The site on this PilZ domain-containing protein posed a mixed chemical problem. Its strands and loops set positively charged arginines and lysines among hydrophobic and aromatic side chains, so a binder had to cover nonpolar surface while leaving those charges with water or a polar partner.

The target sequence was: MHPRHEVLLEARCRKSKWHVFAVELADISEGGCCFAGAAEDFVPAQRVALRMAHLKAIEAEVRWISGGRVGVVFLTPLSREAIDDLARHYGIPSERQWR

The starting design, a helical minibinder of 66 residues, was: VEDLVDEMERVIAESPPAAQNILEEYFWEALERAQQYPSESQRRYVLLRALEYMRRFAELARRAAQ

Predicted structure:
Amino acid sequence: MHPRHEVLLEARCRKSKWHVFAVELADISEGGCCFAGAAEDFVPAQRVALRMAHLKAIEAEVRWISGGRVGVVFLTPLSREAIDDLARHYGIPSERQWR
Amino acid sequence: VEDLVDEMERVIAESPPAAQNILEEYFWEALERAQQYPSESQRRYVLLRALEYMRRFAELARRAAQ
């Protein structure tokens, strides 16, 4: 189970050969992410690709759609180094860090 | 418009590995930019200009890689 990091990070989603648009990541882990801000229709099992922070395109599959948010799993997990870097630069403090 | 996208993807695939990430980033930006235009002819023009630029960049990258 890979820990999820809350982030403030814009990404681009490529939904089809031609269609690319901006989305807002809510969290990310080595195995997937959740994003919002798209008025686009998605369906479960749909393949999409994401680009963020100048990383190579990340192939993903839609797992759930709820309340204007979309959850995806990555076909190939991101490296721990990539996730650590993203969390360092774009992470926001979670409520659990309060004592 | 799909014919141009296919060509742009081919340019990336045939370019040196060192150039592929930069070209793909520009390519996705061009796709997003093109969608802001209401007509297909305007979108096609935006993509044609982007393809021309990508071809030039890929050629320079090939020369640098020798």

All structures and effects on binding described here were computed, not measured.

The first trial put tyrosine in place of the binder's Phe27, and the variant was predicted to bind far less strongly than the start. In helix 2, the phenylalanine had rested against target Arg14. Tyrosine added only a hydroxyl, which may have lacked room or a partner, but the variant could not be placed reliably enough to tell.

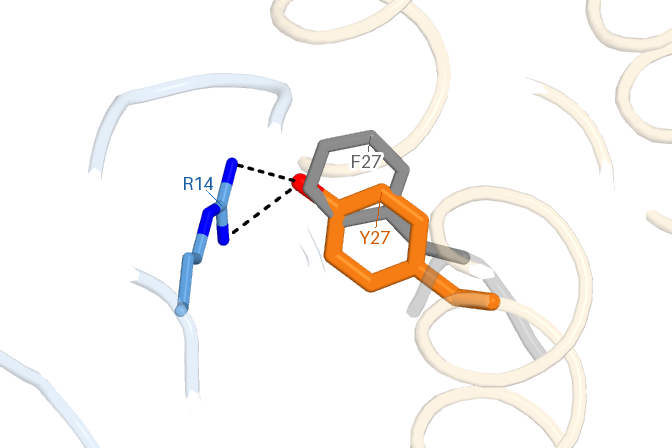
Tyrosine (orange) in place of binder Phe27 (gray), with target Arg14 in blue. Only one of the repeated predictions is pictured each time, with dashes for its possible hydrogen bonds; the discussion ignores those that don't recur across predictions.

Tryptophan in place of Asn21 made the binder less sticky in the prediction. This helix 2 asparagine had hydrogen-bonded to target Arg51 and the backbone of target His54 while lying against Lys56. The variant's binding geometry was uncertain, but a bulky indole probably could not reproduce the bonds of a small amide.

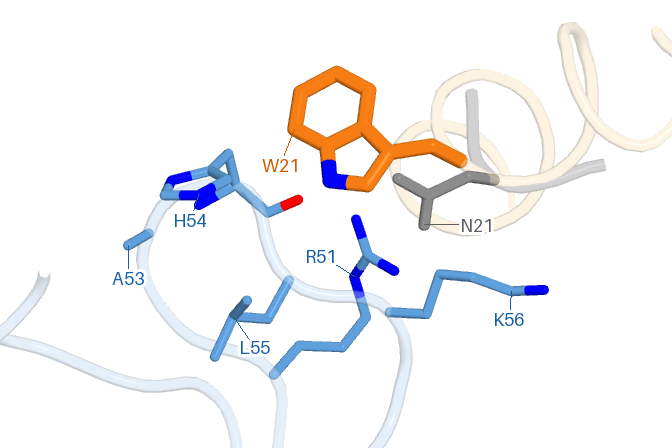
Tryptophan in place of binder Asn21, near target Arg51, His54 and Lys56.

According to the model, aspartate in place of Phe27 left binding about the same, so the start remained the running best. Packing against target Arg14 gave way to a salt bridge with it. The new charge pair may have roughly repaid the lost packing, suggesting that an aromatic ring was dispensable here.

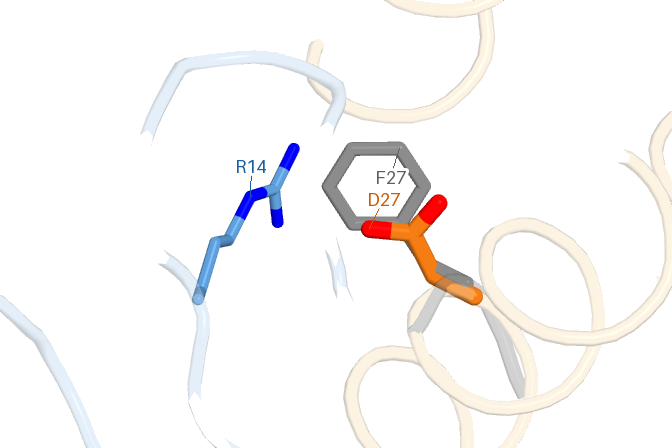
Aspartate in place of binder Phe27, beside target Arg14.

With tryptophan in place of Glu24, predicted binding was much weaker than for the running best. From helix 2, the glutamate had lain along target Arg51, formed a salt bridge with it and hydrogen-bonded to the backbone of target Ala57. No dependable arrangement emerged for the variant, plausibly because it swapped a complementary charge for a large neutral ring.

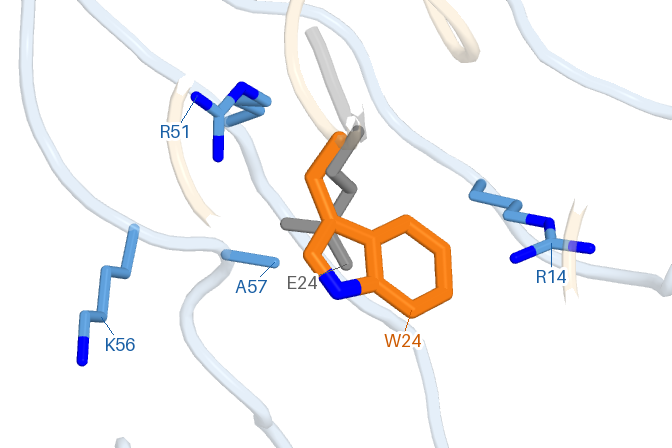
Tryptophan in place of binder Glu24, with target Arg14, Arg51, Lys56 and Ala57.

Glutamine in place of Val5 rendered the modelled binder far less sticky. The valine, in helix 1, had nestled against Lys17 and Trp18 on a target loop. Glutamine's contacts could not be established, but a longer, polar side chain was probably a poor match for the indole and the lysine's hydrocarbon stem.

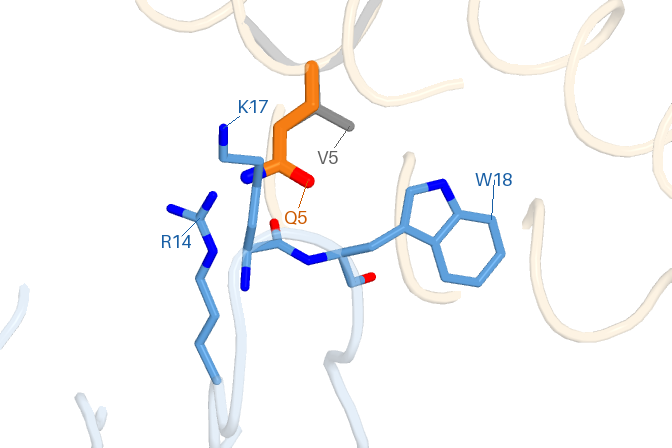
Glutamine in place of binder Val5, overlaid on the earlier design's pose, with target Arg14, Lys17 and Trp18.

Glutamine in place of Trp28 sharply decreased computed binding. The tryptophan had reached from helix 2 across the target's Arg12, Arg14, Val20, Ala49, Leu50, Arg51 and Ala57, its broad ring suited to both aliphatic groups and flat arginine heads. The model found no convincing complex for the variant, and glutamine likely could not cover that surface.

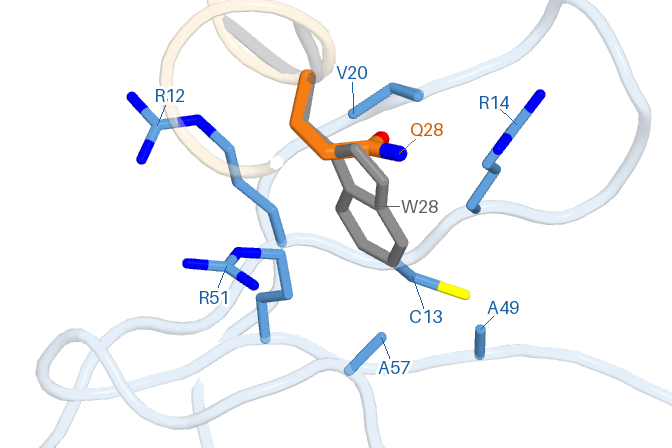
Glutamine in place of binder Trp28, overlaid on the earlier design's pose, among target Arg12, Arg14, Val20, Ala49 and Arg51.

The variant with asparagine in place of Gln35 was predicted to bind more strongly, and it became the running best. Both amides, on helix 2, hydrogen-bonded to the backbone of target Trp18 and leaned on Trp18 and His19. The contacts therefore did not explain the gain, although a shorter side chain may have given up less freedom in making the same bond.

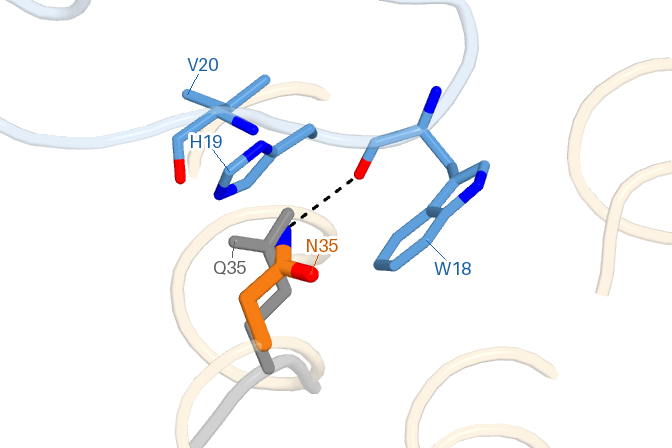
Asparagine in place of binder Gln35, beside target Trp18, His19 and Val20.

With Asn35 carried forward, phenylalanine in place of Glu24 made the binder much less sticky in the model. The glutamate had still been packed against target Arg51 and paired with its charge. As with tryptophan, the complex was left uncertain, and the two results suggested that an aromatic ring could not stand in for this carboxylate.

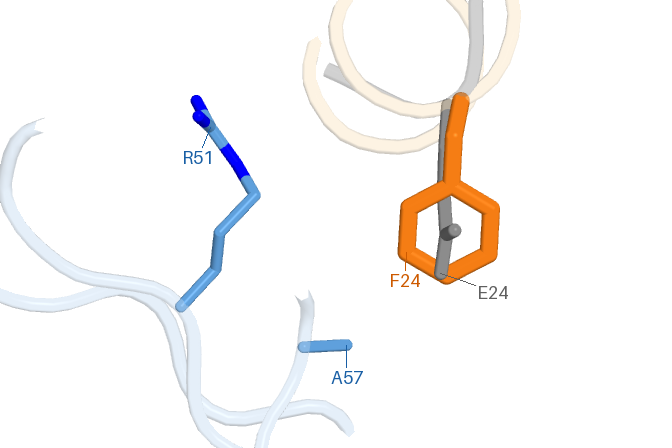
Phenylalanine in place of binder Glu24, near target Arg51 and Ala57.

The model indicated that arginine in place of Glu9 greatly decreased binding. The helix 1 glutamate had formed a salt bridge with target Arg14. The variant had no trustworthy placement, but reversing the charge would be expected to turn that attraction into repulsion.

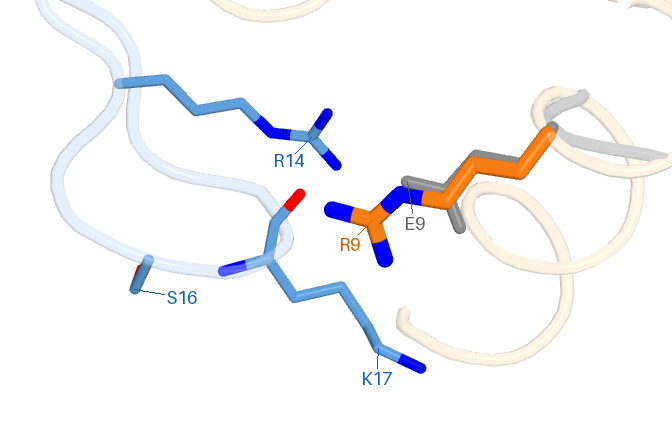
Arginine in place of binder Glu9, overlaid on the earlier design's pose, with target Arg14, Ser16 and Lys17.

Glutamate in place of Val5 gave a variant expected to bind far more weakly than the running best. An acid near target Lys17 might have looked attractive, but no reliable structure supported such a pairing. As with glutamine, losing valine's compact nonpolar contact with target Lys17 and Trp18 was a likely cost.

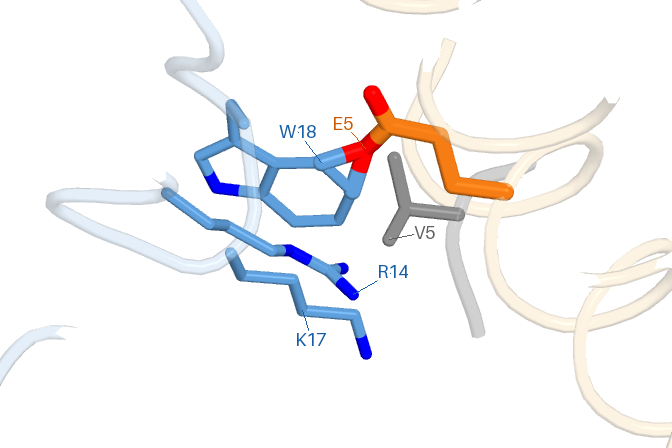
Glutamate in place of binder Val5, near target Arg14, Lys17 and Trp18.

Tyrosine in place of Asn35 left the binder about as sticky as before in the prediction, and asparagine was kept. The ring still lay against target Trp18 and His19, but the hydrogen bond to the Trp18 backbone was replaced by one to target Glu40. The exchange apparently came out about even.

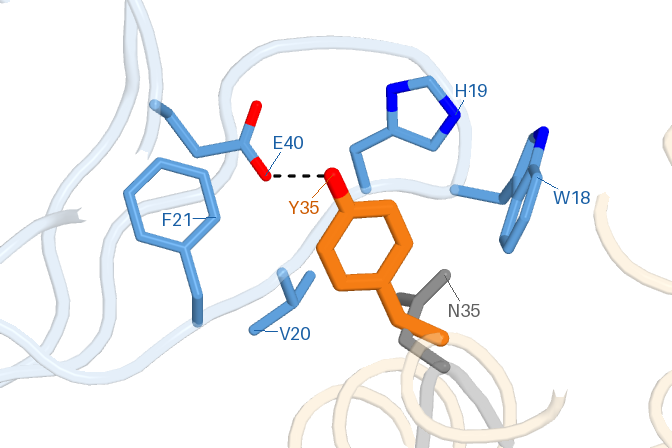
Tyrosine in place of binder Asn35, with target Trp18, His19 and Glu40.

Glutamine in place of Val5, now tried in the Asn35 design, again cut modelled binding severely. Valine had still been resting on target Lys17 and Trp18, and the variant again lacked a well-defined binding mode. The gain in helix 2 evidently did not make this helix 1 position more forgiving.

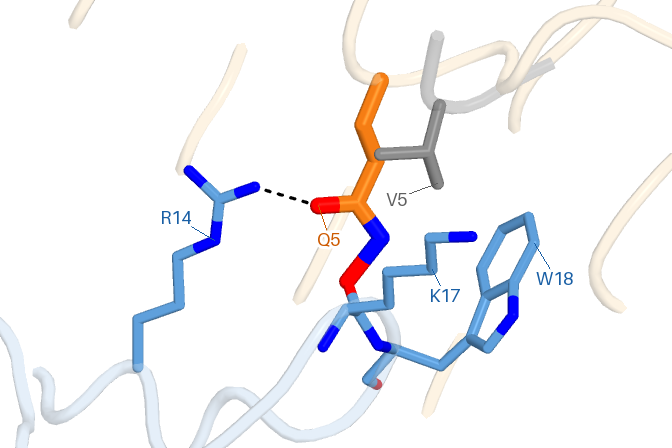
Glutamine in place of binder Val5, beside target Arg14, Lys17 and Trp18.

With glutamine in place of Glu9, the binder was predicted to hold on far less strongly than the running best. The amide kept glutamate's approximate shape but lacked the charge for its salt bridge to target Arg14. Although the new contacts were uncertain, this result and the arginine variant together pointed to a need for the negative charge itself.

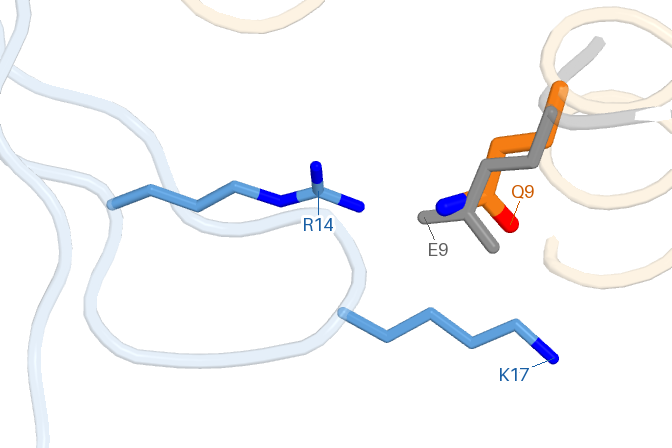
Glutamine in place of binder Glu9, near target Arg14 and Lys17.

Methionine in place of Phe27 made the modelled binder stickier, and it joined Asn35 in the running best. Where phenylalanine had packed against target Arg14, methionine only grazed it, and binder Glu24 also lost its packing against target Arg51. These losses did not account for the gain. Perhaps a flexible, neutral chain was easier to accommodate than either aromatic ring or a charged aspartate.

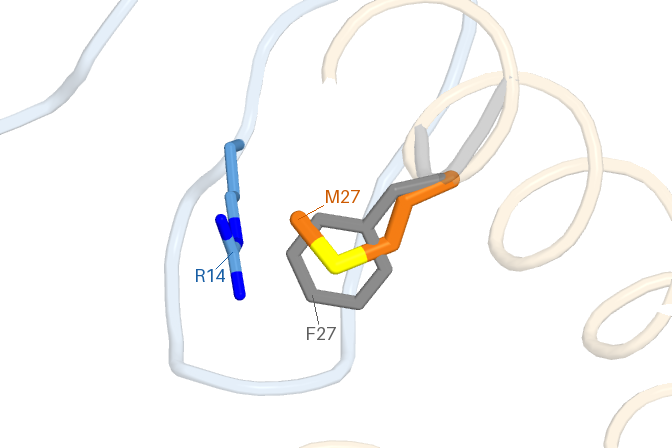
Methionine in place of binder Phe27, beside target Arg14.

According to the model, tryptophan in place of Val5 greatly reduced binding. Valine's fit against target Lys17 and Trp18 gave way to an unresolved arrangement. Since glutamine and glutamate had also fared badly, the position seemed to call for a small side chain, with hydrophobicity alone being insufficient.

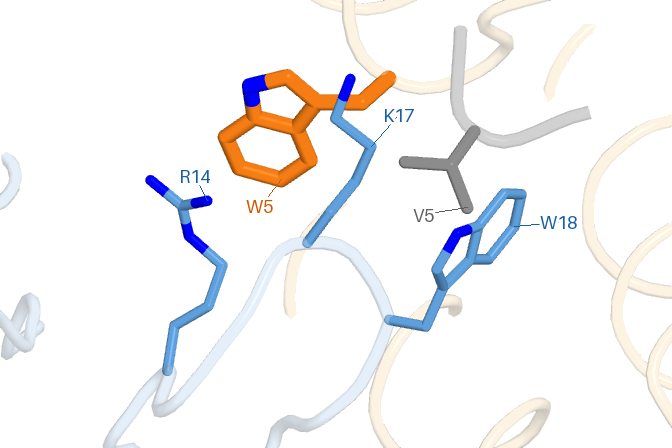
Tryptophan in place of binder Val5, with target Arg14, Lys17 and Trp18.

The variant with phenylalanine in place of Glu32 was predicted to bind more strongly and became the running best. The helix 2 glutamate had formed a salt bridge with target Arg12 and touched Val20, whereas the ring lay across the target's Arg12, Val20, Phe21 and Ala22. That wider nonpolar coverage probably outweighed the lost charge pair.

Nearby contacts also shifted. Binder Asn35 regained packing against target Trp18, binder Glu25 lost a salt bridge to target Arg51, and binder Glu29 stopped packing against target Arg12. Glu29 did have a salt bridge to that arginine in the new complex, which may have made Glu32's charge easier to spare.

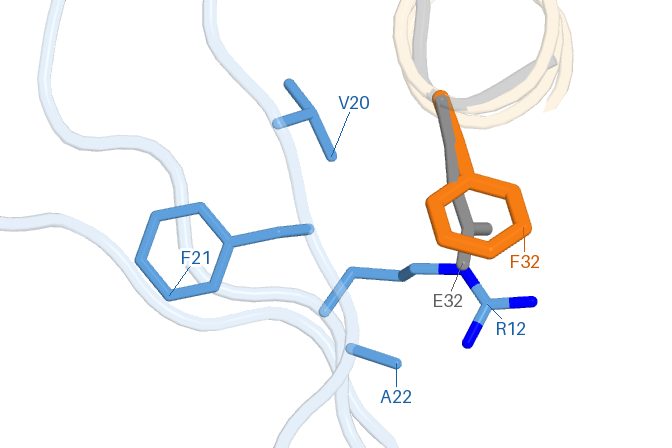
Phenylalanine in place of binder Glu32, with target Arg12, Val20, Phe21 and Ala22.

The best design of the series combined Met27, Phe32 and Asn35. It was predicted to bind far better than the start, with a confidently modelled interface.

Its sequence was: VEDLVDEMERVIAESPPAAQNILEEYMWEALFRANQYPSESQRRYVLLRALEYMRRFAELARRAAQ

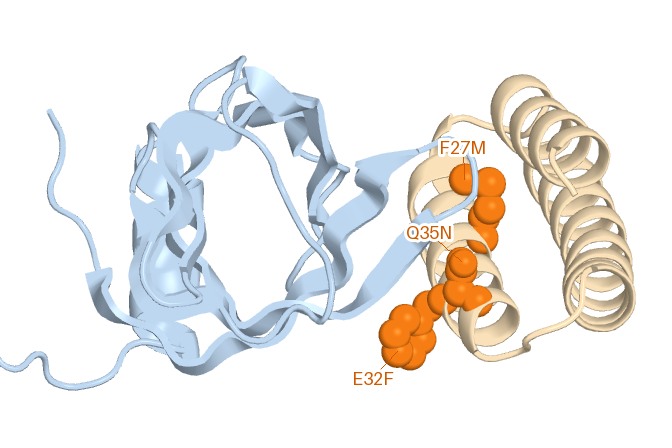
The whole final complex, with the target in pale blue, the binder in pale orange and the side chains that differ from the start as orange spheres.

Overall, the predictions favored a binder with a broad aromatic center, Trp28, and acids facing the arginines around it: Glu9 for target Arg14 and Glu24 for target Arg51. They also favored compact, nonpolar Val5 against target Lys17 and Trp18, and the small amide of Asn21 by the target's His54 loop. Other contacts, including binder Asp6 with target Lys17 and binder Leu31 with target Trp18 and Val20, were never varied, so their importance remained open.

At the remaining tested binder positions, the predictions preferred phenylalanine at 32, flexible methionine at 27, and a side chain able to pack and hydrogen-bond at 35, where asparagine and tyrosine did about equally well. They disfavored polar or bulky replacements for Val5, neutralizing or reversing Glu9, aromatic rings at 21 or 24, tyrosine at 27, and shrinking Trp28 to glutamine. Salt bridges had to be judged individually: an aromatic replacement for an acid lowered predicted binding at 24 but raised it at 32, where the ring reached additional nonpolar surface on the target.